Design review of a nanobody against an HPt domain-containing protein

The target was an HPt domain-containing protein from Prolixibacteraceae, possibly a single domain of it, with this sequence: MDNTFQHIDPSQIETLAGGDKEFIKEMAEIFLEQIEEFVTNMGSFLQEKNWEKLAREAHTAKSSAMTFGMDDTGNLLKKIQLECEANNLDDVPGMVEDAISQLQAASPEVQELL

The site was a mostly helical surface with both hydrophobic and acidic side chains. The binder, a 123-residue nanobody (VHH), started from this sequence: QLQLVESGGGLVQAGGSLRLSCTASGFVIGMGWFRQGPGKEREFVASITRSGVRTYYADSVKGRFTISRDNAKNTLYLQMNSLKSEDTAVYYCAALVDLSNFPSLPDGVADYWGKGTRVTVSS

Computed backbone of the complex, before any changes:
Amino acid sequence: MDNTFQHIDPSQIETLAGGDKEFIKEMAEIFLEQIEEFVTNMGSFLQEKNWEKLAREAHTAKSSAMTFGMDDTGNLLKKIQLECEANNLDDVPGMVEDAISQLQAASPEVQELL
Amino acid sequence: QLQLVESGGGLVQAGGSLRLSCTASGFVIGMGWFRQGPGKEREFVASITRSGVRTYYADSVKGRFTISRDNAKNTLYLQMNSLKSEDTAVYYCAALVDLSNFPSLPDGVADYWGKGTRVTVSS
């Protein structure tokens, strides 16, 4: 089950769970709902040019993505946060589109943890 | 910025009941209640995960308080029965949004706090 993952690495949450499969399922359910919120909110904040809220959302999304072992996605979200805070906005739209795509691509794999 | 707005506090006689509510302005993973009595440190009261499967209670309130949530309304409730003078405190709503902190409310870790609602239990 875990050998086929392209986007996530559940080893960190498996260690935290210590064999508690219901804990893993609960975290996966939460992350699936968060992905929908992250995608919606980052898209909206980008369109509104609300860089402060976009940075804050990217920060939260980074923490969740890294909890599921999505280190490359987490680094991209960190860069979005930092570029918004520094007002270096030229690449932000493309980075947000990439982050959204990566989060959405992870959803089927997170569902396998249910 | 996530907002947490508490309500339902007031003055009640010992043995009475109150119901506290807290509404969150955005997506939250877990929600809970803490309280701070006169001259005391803030202490954990109760928490509930987003699914409702896991609930946690401080020993001092078990059997008297019931935590619940309504995700459609993004609202947390605390039903407080058999109130004692020791329950007098400002009650704070707390929320987790960061999955890396799940389910750490019983350990006193929260990402956001409300402004609090006062509960006074008279003899």

Residues are numbered sequentially along each chain, not by an antibody scheme. All structures and binding effects were predicted by a model, and experiments might show something different.

In the starting design, binder L99 lay against target M27, I30, F31, S64 and F68. Binder F102 covered target F23, E26, M27 and I30, with its neighbour P103 also on F23. Binder F27 met target E33, Q34 and E37, and binder I29 met target I30 and Q34. Salt bridges joined binder R50 to target E33 and binder R54 to target D20 and E26. Hydrogen bonds ran from binder T49 and S51 to target E26, from binder D98 to target S63, and through the backbone between binder V97 and target Q34. Every edit was made in the binder, and each mutant was built on the running best and compared with it.

The first mutant, P103L, was predicted to be neutral. Leucine rested on target F23 as proline had, and binder S51 added some packing against target E26. The starting design remained the running best.

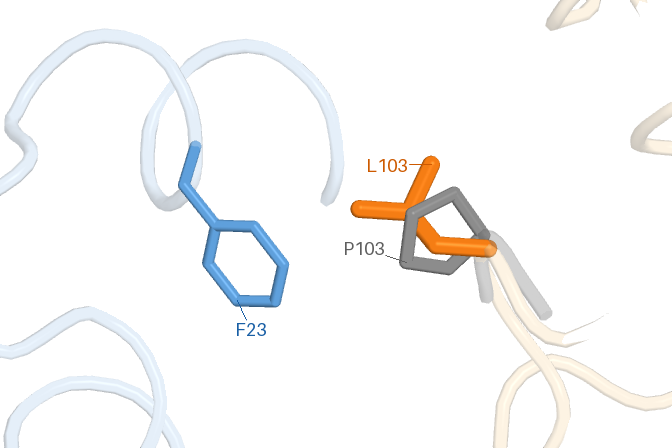
P103L beside target F23, with the old side chain in gray, the new one in orange and target residues in blue. The close-ups each come from a single predicted structure, whose polar contacts are dashed; some don't hold up in repeat predictions, and the text doesn't count them.

F102N scored far below the running best. The phenylalanine had covered target F23, E26, M27 and I30, whereas the mutant could not be placed reliably. A small polar amide was probably a poor match for that largely hydrophobic patch.

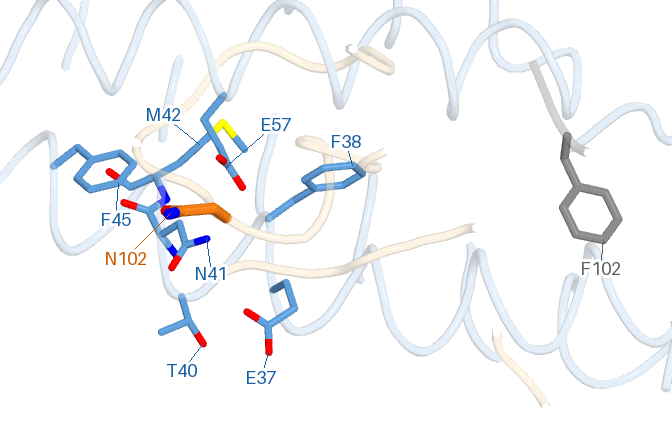
F102N laid onto the earlier design's pose, with target residues including E37, F38, N41 and F45.

With F102V, computed binding went down sharply, and the binding mode was again uncertain. Valine is hydrophobic but short and branched, so the starting design seemed to need the reach or flat shape of the ring as well.

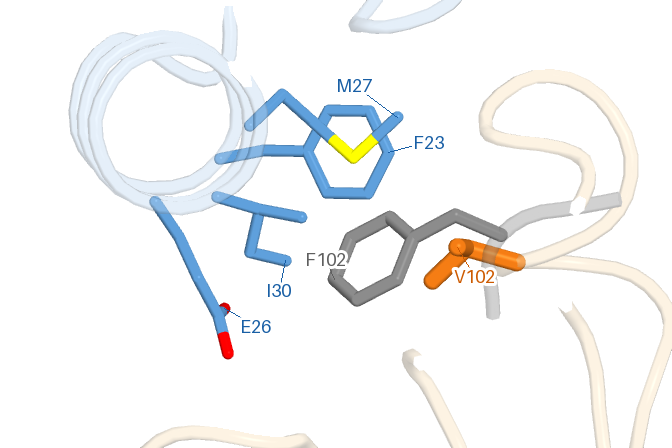
F102V with target F23, E26, M27 and I30.

P103M scored level with the running best. Methionine touched target F23, as proline and leucine had, and its longer, flexible side chain found no further partner.

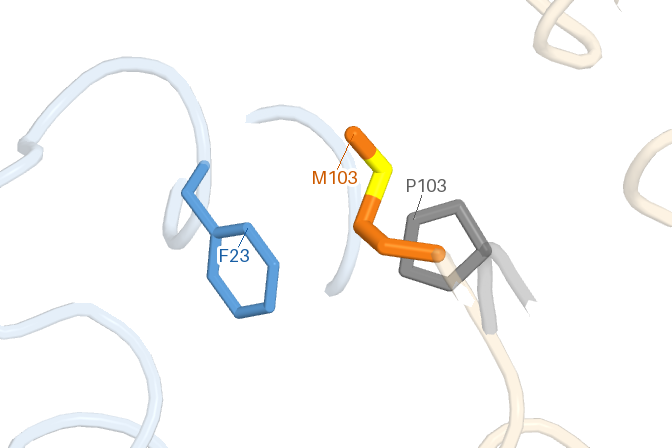
P103M next to target F23.

I29Y underperformed badly in silico. Tyrosine kept the contact with target I30 but lost Q34. Binder T49 and S51 also lost their hydrogen bonds to target E26, and binder L99 came off target M27. Such scattered losses suggested that the bulky ring had shifted the binder on the site.

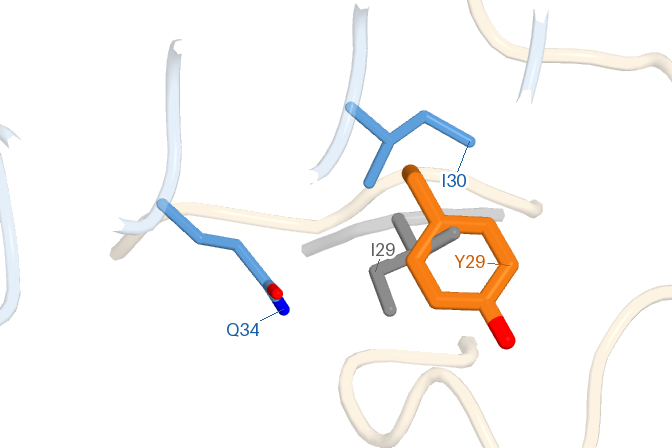
I29Y with target I30 and Q34.

Together, R54K, F102Y and P103G left computed binding about unchanged. Lysine kept the salt bridge to target E26 but gave up D20 and F23, and glycine made no lasting contact. Tyrosine preserved the phenylalanine's packing and added a hydrogen bond to target E26, while binder T49 and S51 lost theirs. Gains and losses may have cancelled, and none of these edits was carried forward.

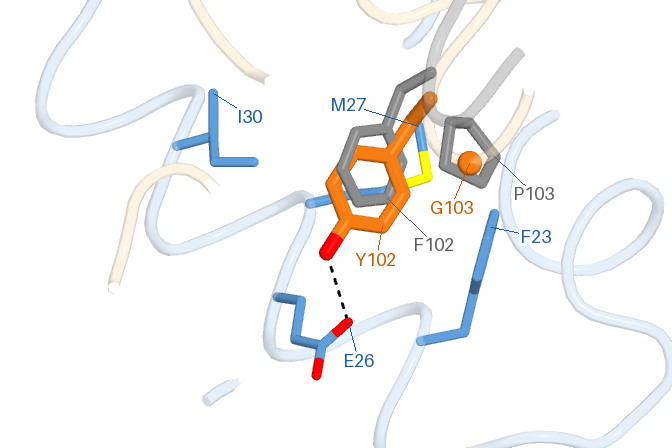
F102Y and P103G with target F23, E26, M27 and I30.

The combination of T49Y, R54K and N101D was predicted to be strongly deleterious. Binder T49 and R54 had both held target E26, while binder N101 had no stable partner. Disturbing the polar contacts around E26 was a plausible cause, but the mutant gave no dependable structure and no single edit could be blamed.

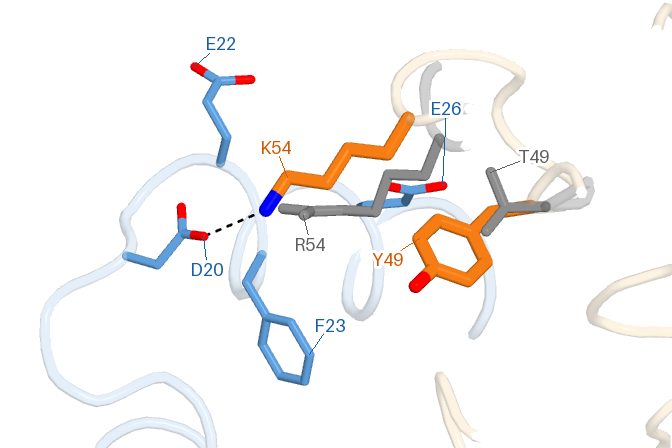
R54K and T49Y with target D20, E22, F23 and E26.

A mutant carrying F27R, V97Y and P103L scored far below the running best, and its position on the target was unresolved. It removed the ring that had lain along target E33, Q34 and E37, and enlarged a residue with a backbone hydrogen bond to Q34. Since P103L alone had been neutral, suspicion fell on the other two edits, singly or in combination.

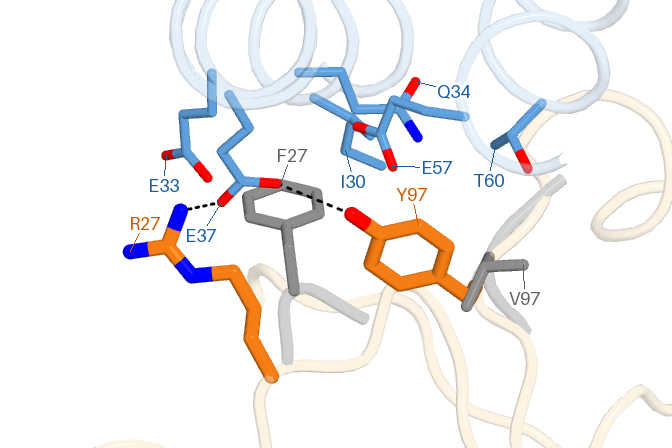
F27R and V97Y with target I30, E33, Q34, E37, E57 and T60.

R54K by itself made computed binding go down. Arginine had bridged target D20 and E26 while leaning on F23, and lysine retained only the D20 salt bridge. The broad guanidinium group probably spanned these partners better than a single amine could. This also suggested that F102Y, P103G or both had compensated for the lysine earlier.

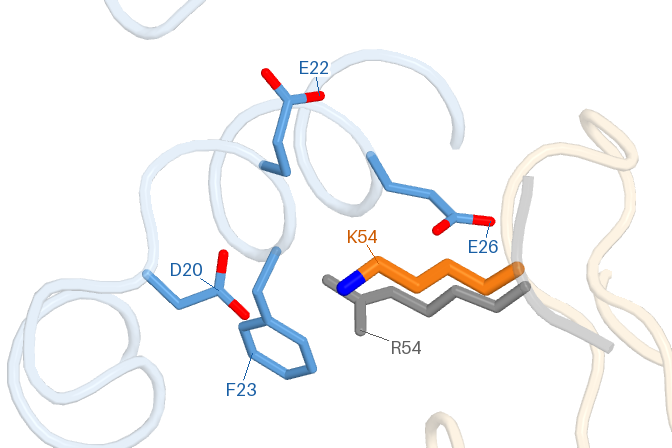
R54K with target D20, E22, F23 and E26.

I29L, V53L and V97I together underperformed by a wide margin in silico. Binder I29 had touched target I30 and Q34, binder V53 had only grazed target E26, and binder V97 had hydrogen-bonded to target Q34. Each edit was chemically conservative, yet no trustworthy pose emerged, so the contacts could not explain the drop.

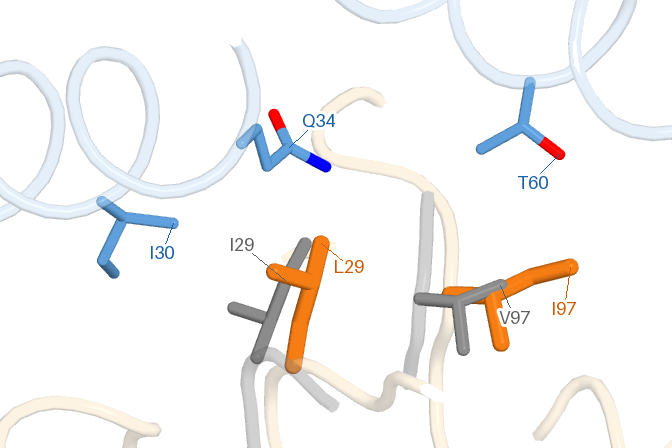
I29L and V97I with target I30, Q34 and T60.

F102I was predicted to be strongly deleterious. Isoleucine reached only target M27, letting go of F23, E26 and I30, and a new contact between binder V97 and target T60 did not make up for it. As with valine, the smaller side chain seemed unable to replace the ring in this background.

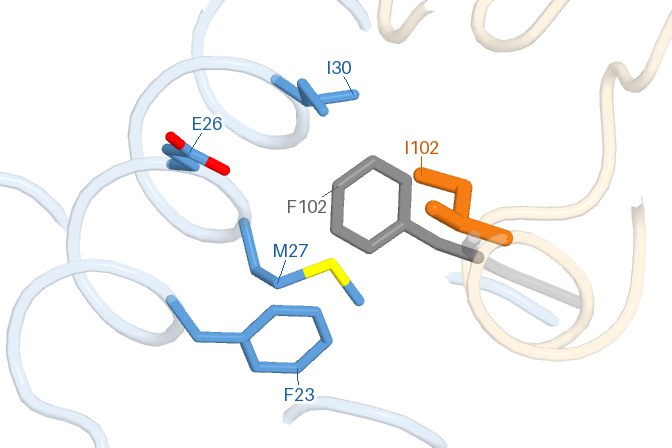
F102I with target F23, E26, M27 and I30.

D107N made no appreciable difference to computed binding. Neither aspartate nor asparagine engaged the target consistently, and the starting design was still the running best.

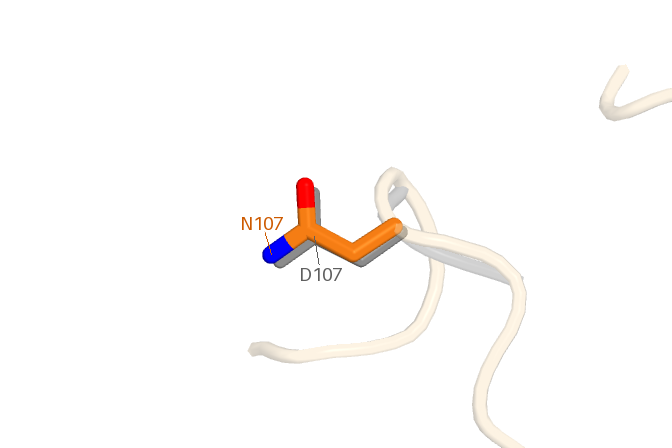
D107N, with no target residue near enough to be drawn.

S51H outperformed the running best in silico. Serine had hydrogen-bonded to target E26, whereas histidine lay against target E29 and I30 and hydrogen-bonded to E33. Binder R50 also gained packing on target I30, and binder V53 on target E26. The imidazole probably suited this acidic helix by offering both a flat surface and a hydrogen-bond donor with longer reach. The edit was carried forward.

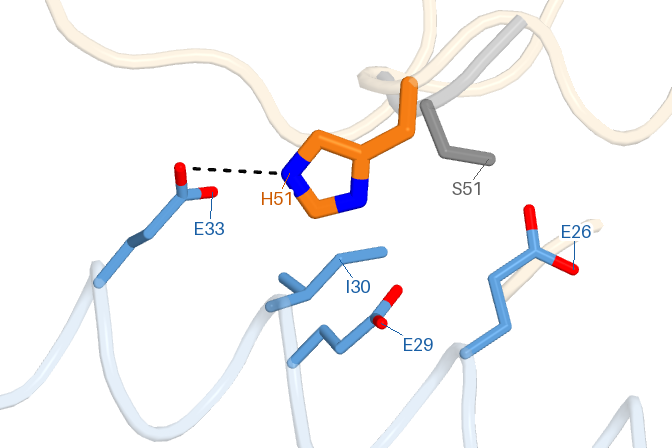
S51H with target E26, E29, I30 and E33.

When I29V, F102I and D107N were added together, computed binding went up. Valine stayed on target I30, isoleucine kept only target F23 from the ring's former contacts, and asparagine had no steady partner. Elsewhere, binder F27 reached target I30, and binder H51 gained packing and a backbone hydrogen bond with target E26. Binder R54 lost its salt bridge to E26, and binder Q1 left target R56.

F102I alone had been strongly deleterious in the starting design, so its effect apparently depended on its surroundings. H51, V29 or both may have let the binder sit in a way that relied less on the ring, but no mutant isolated the cause. All three edits joined S51H in the running best.

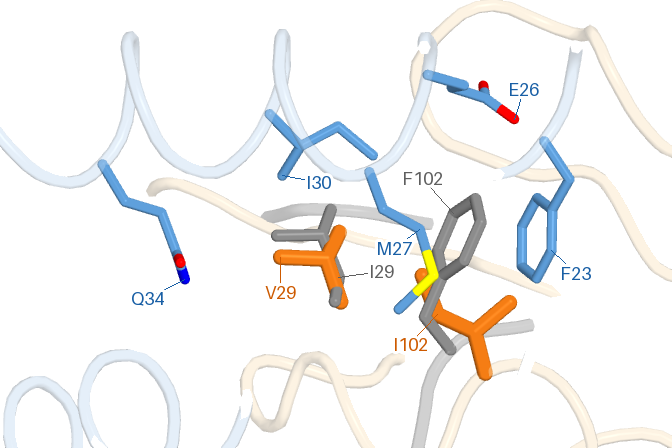
F102I and I29V with target F23, E26, M27, I30 and Q34.

G52Y scored below this running best. The backbone hydrogen bond to target E26 survived, and binder H51 gained contact with target I30, so the contacts did not account for the loss. The loop may have favored a backbone shape that glycine adopts more easily.

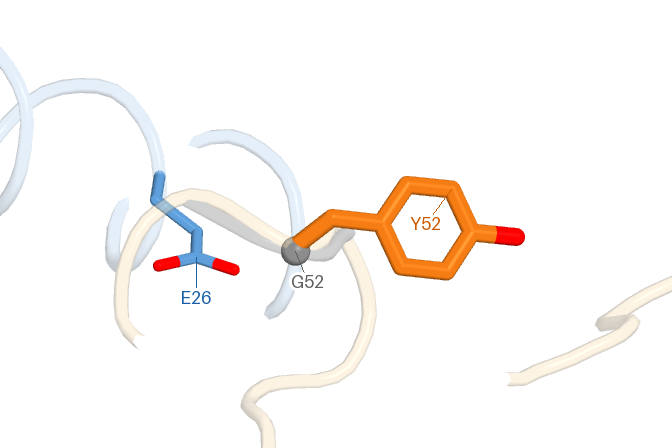
G52Y next to target E26.

P103L, made again in the current background, was predicted to be beneficial. Proline had only brushed target L16, while leucine settled against both L16 and F23. Binder R54 lost a hydrogen bond to the backbone of target A17, and binder V97 left target T60. Added hydrophobic contact or release of proline's backbone constraint could have explained the gain. An edit that had been neutral at the start was now kept.

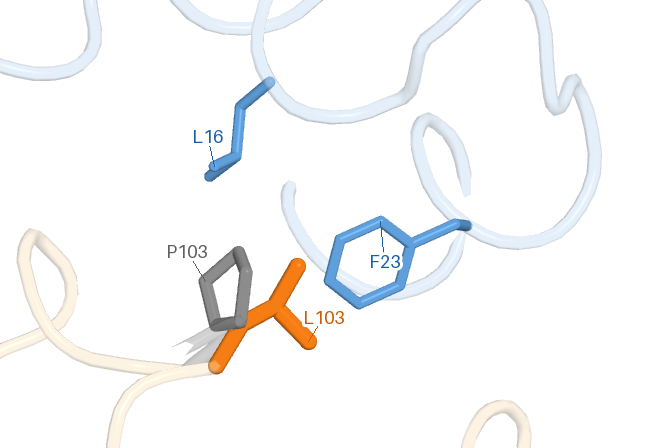
P103L with target L16 and F23.

L103A scored about the same as the running best. Alanine gave up the packing on target L16 and F23, while binder T49 reached target F23 and binder R54 recovered its hydrogen bond to target A17. Either these contacts compensated, or removing proline had mattered more than adding leucine. L103 was retained.

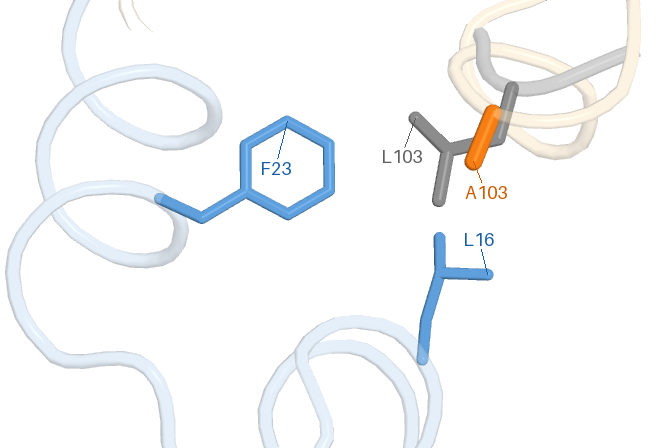
L103A with target L16 and F23.

Computed binding went down with R50N. Asparagine still touched target I30 but could not form the salt bridge to target E33. A new hydrogen bond from binder H51 to target E29 did not offset the change, which pointed to the charge pair as the arginine's likely contribution.

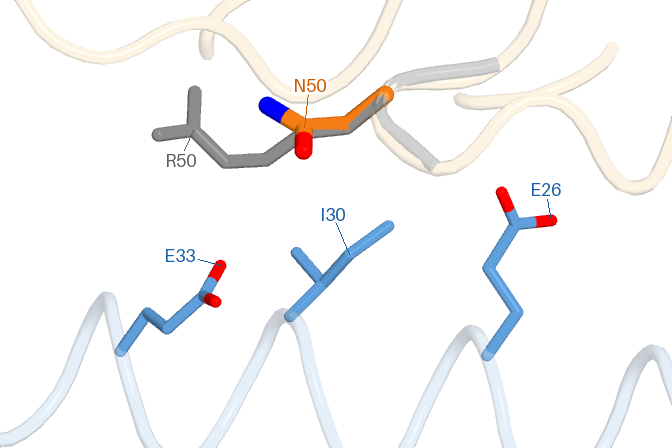
R50N with target E26, I30 and E33.

L103Y underperformed heavily in silico. Tyrosine met target L16 and F23 just as leucine had, and binder H51 gained contact with target I30, leaving no clear explanation in the contacts. Because both alanine and leucine were tolerated, the ring may have been too large or its hydroxyl poorly accommodated.

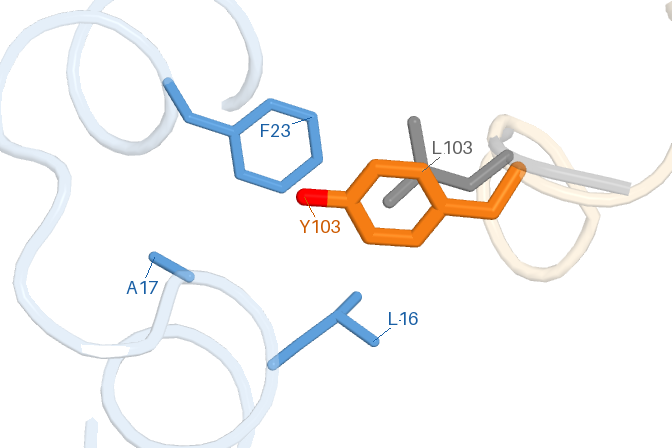
L103Y with target L16, A17 and F23.

The best design overall carried I29V, S51H, F102I, P103L and D107N. It scored far above the starting design in silico, and its interface was predicted with confidence. Its sequence was: QLQLVESGGGLVQAGGSLRLSCTASGFVVGMGWFRQGPGKEREFVASITRHGVRTYYADSVKGRFTISRDNAKNTLYLQMNSLKSEDTAVYYCAALVDLSNILSLPNGVADYWGKGTRVTVSS

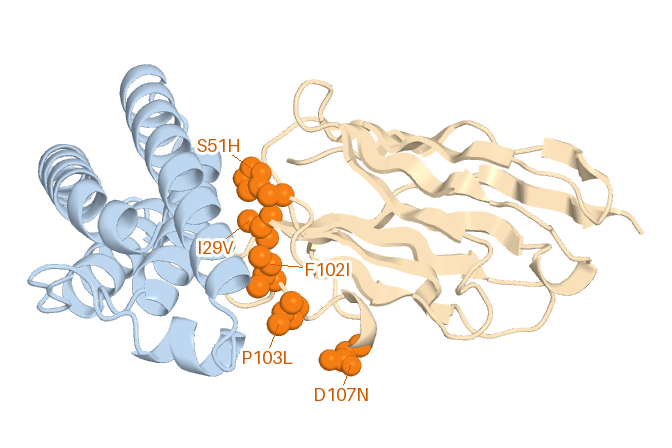
The whole final complex, with the target in pale blue, the binder in pale orange and the side chains that differ from the start as orange spheres.

The predictions favored a binder that covered the target's hydrophobic patch and paired with the acids around it. In the final model, binder L99 lay on target M27, I30, S64 and F68, binder I102 on target F23 and M27, and binder L103 on target L16 and F23. Binder F27 and V29 shared target I30. Among the polar contacts, the predictions favored arginine at binder position 50 for target E33, arginine at 54 near target D20 and F23, and histidine at 51 between target E26 and E33. Binder T49 and the backbone of residues 51 to 53 held target E26, and binder D98 held target S63. D98 and L99 were never edited, and F27 and T49 were edited only alongside other positions, so their importance rested mainly on modelled contacts.

At binder position 102, an aromatic ring was favored in the starting background, and isoleucine was accepted only in company with H51, V29 and N107. The best design had a compact aliphatic residue at 29 and glycine at 52, and in that background leucine or alanine served at 103. The predictions argued against tyrosine at 29, 52 or 103, asparagine at 50 or 102, and lysine alone at 54. They also favored retesting edits at 102 and 103 whenever the rest of the interface changed.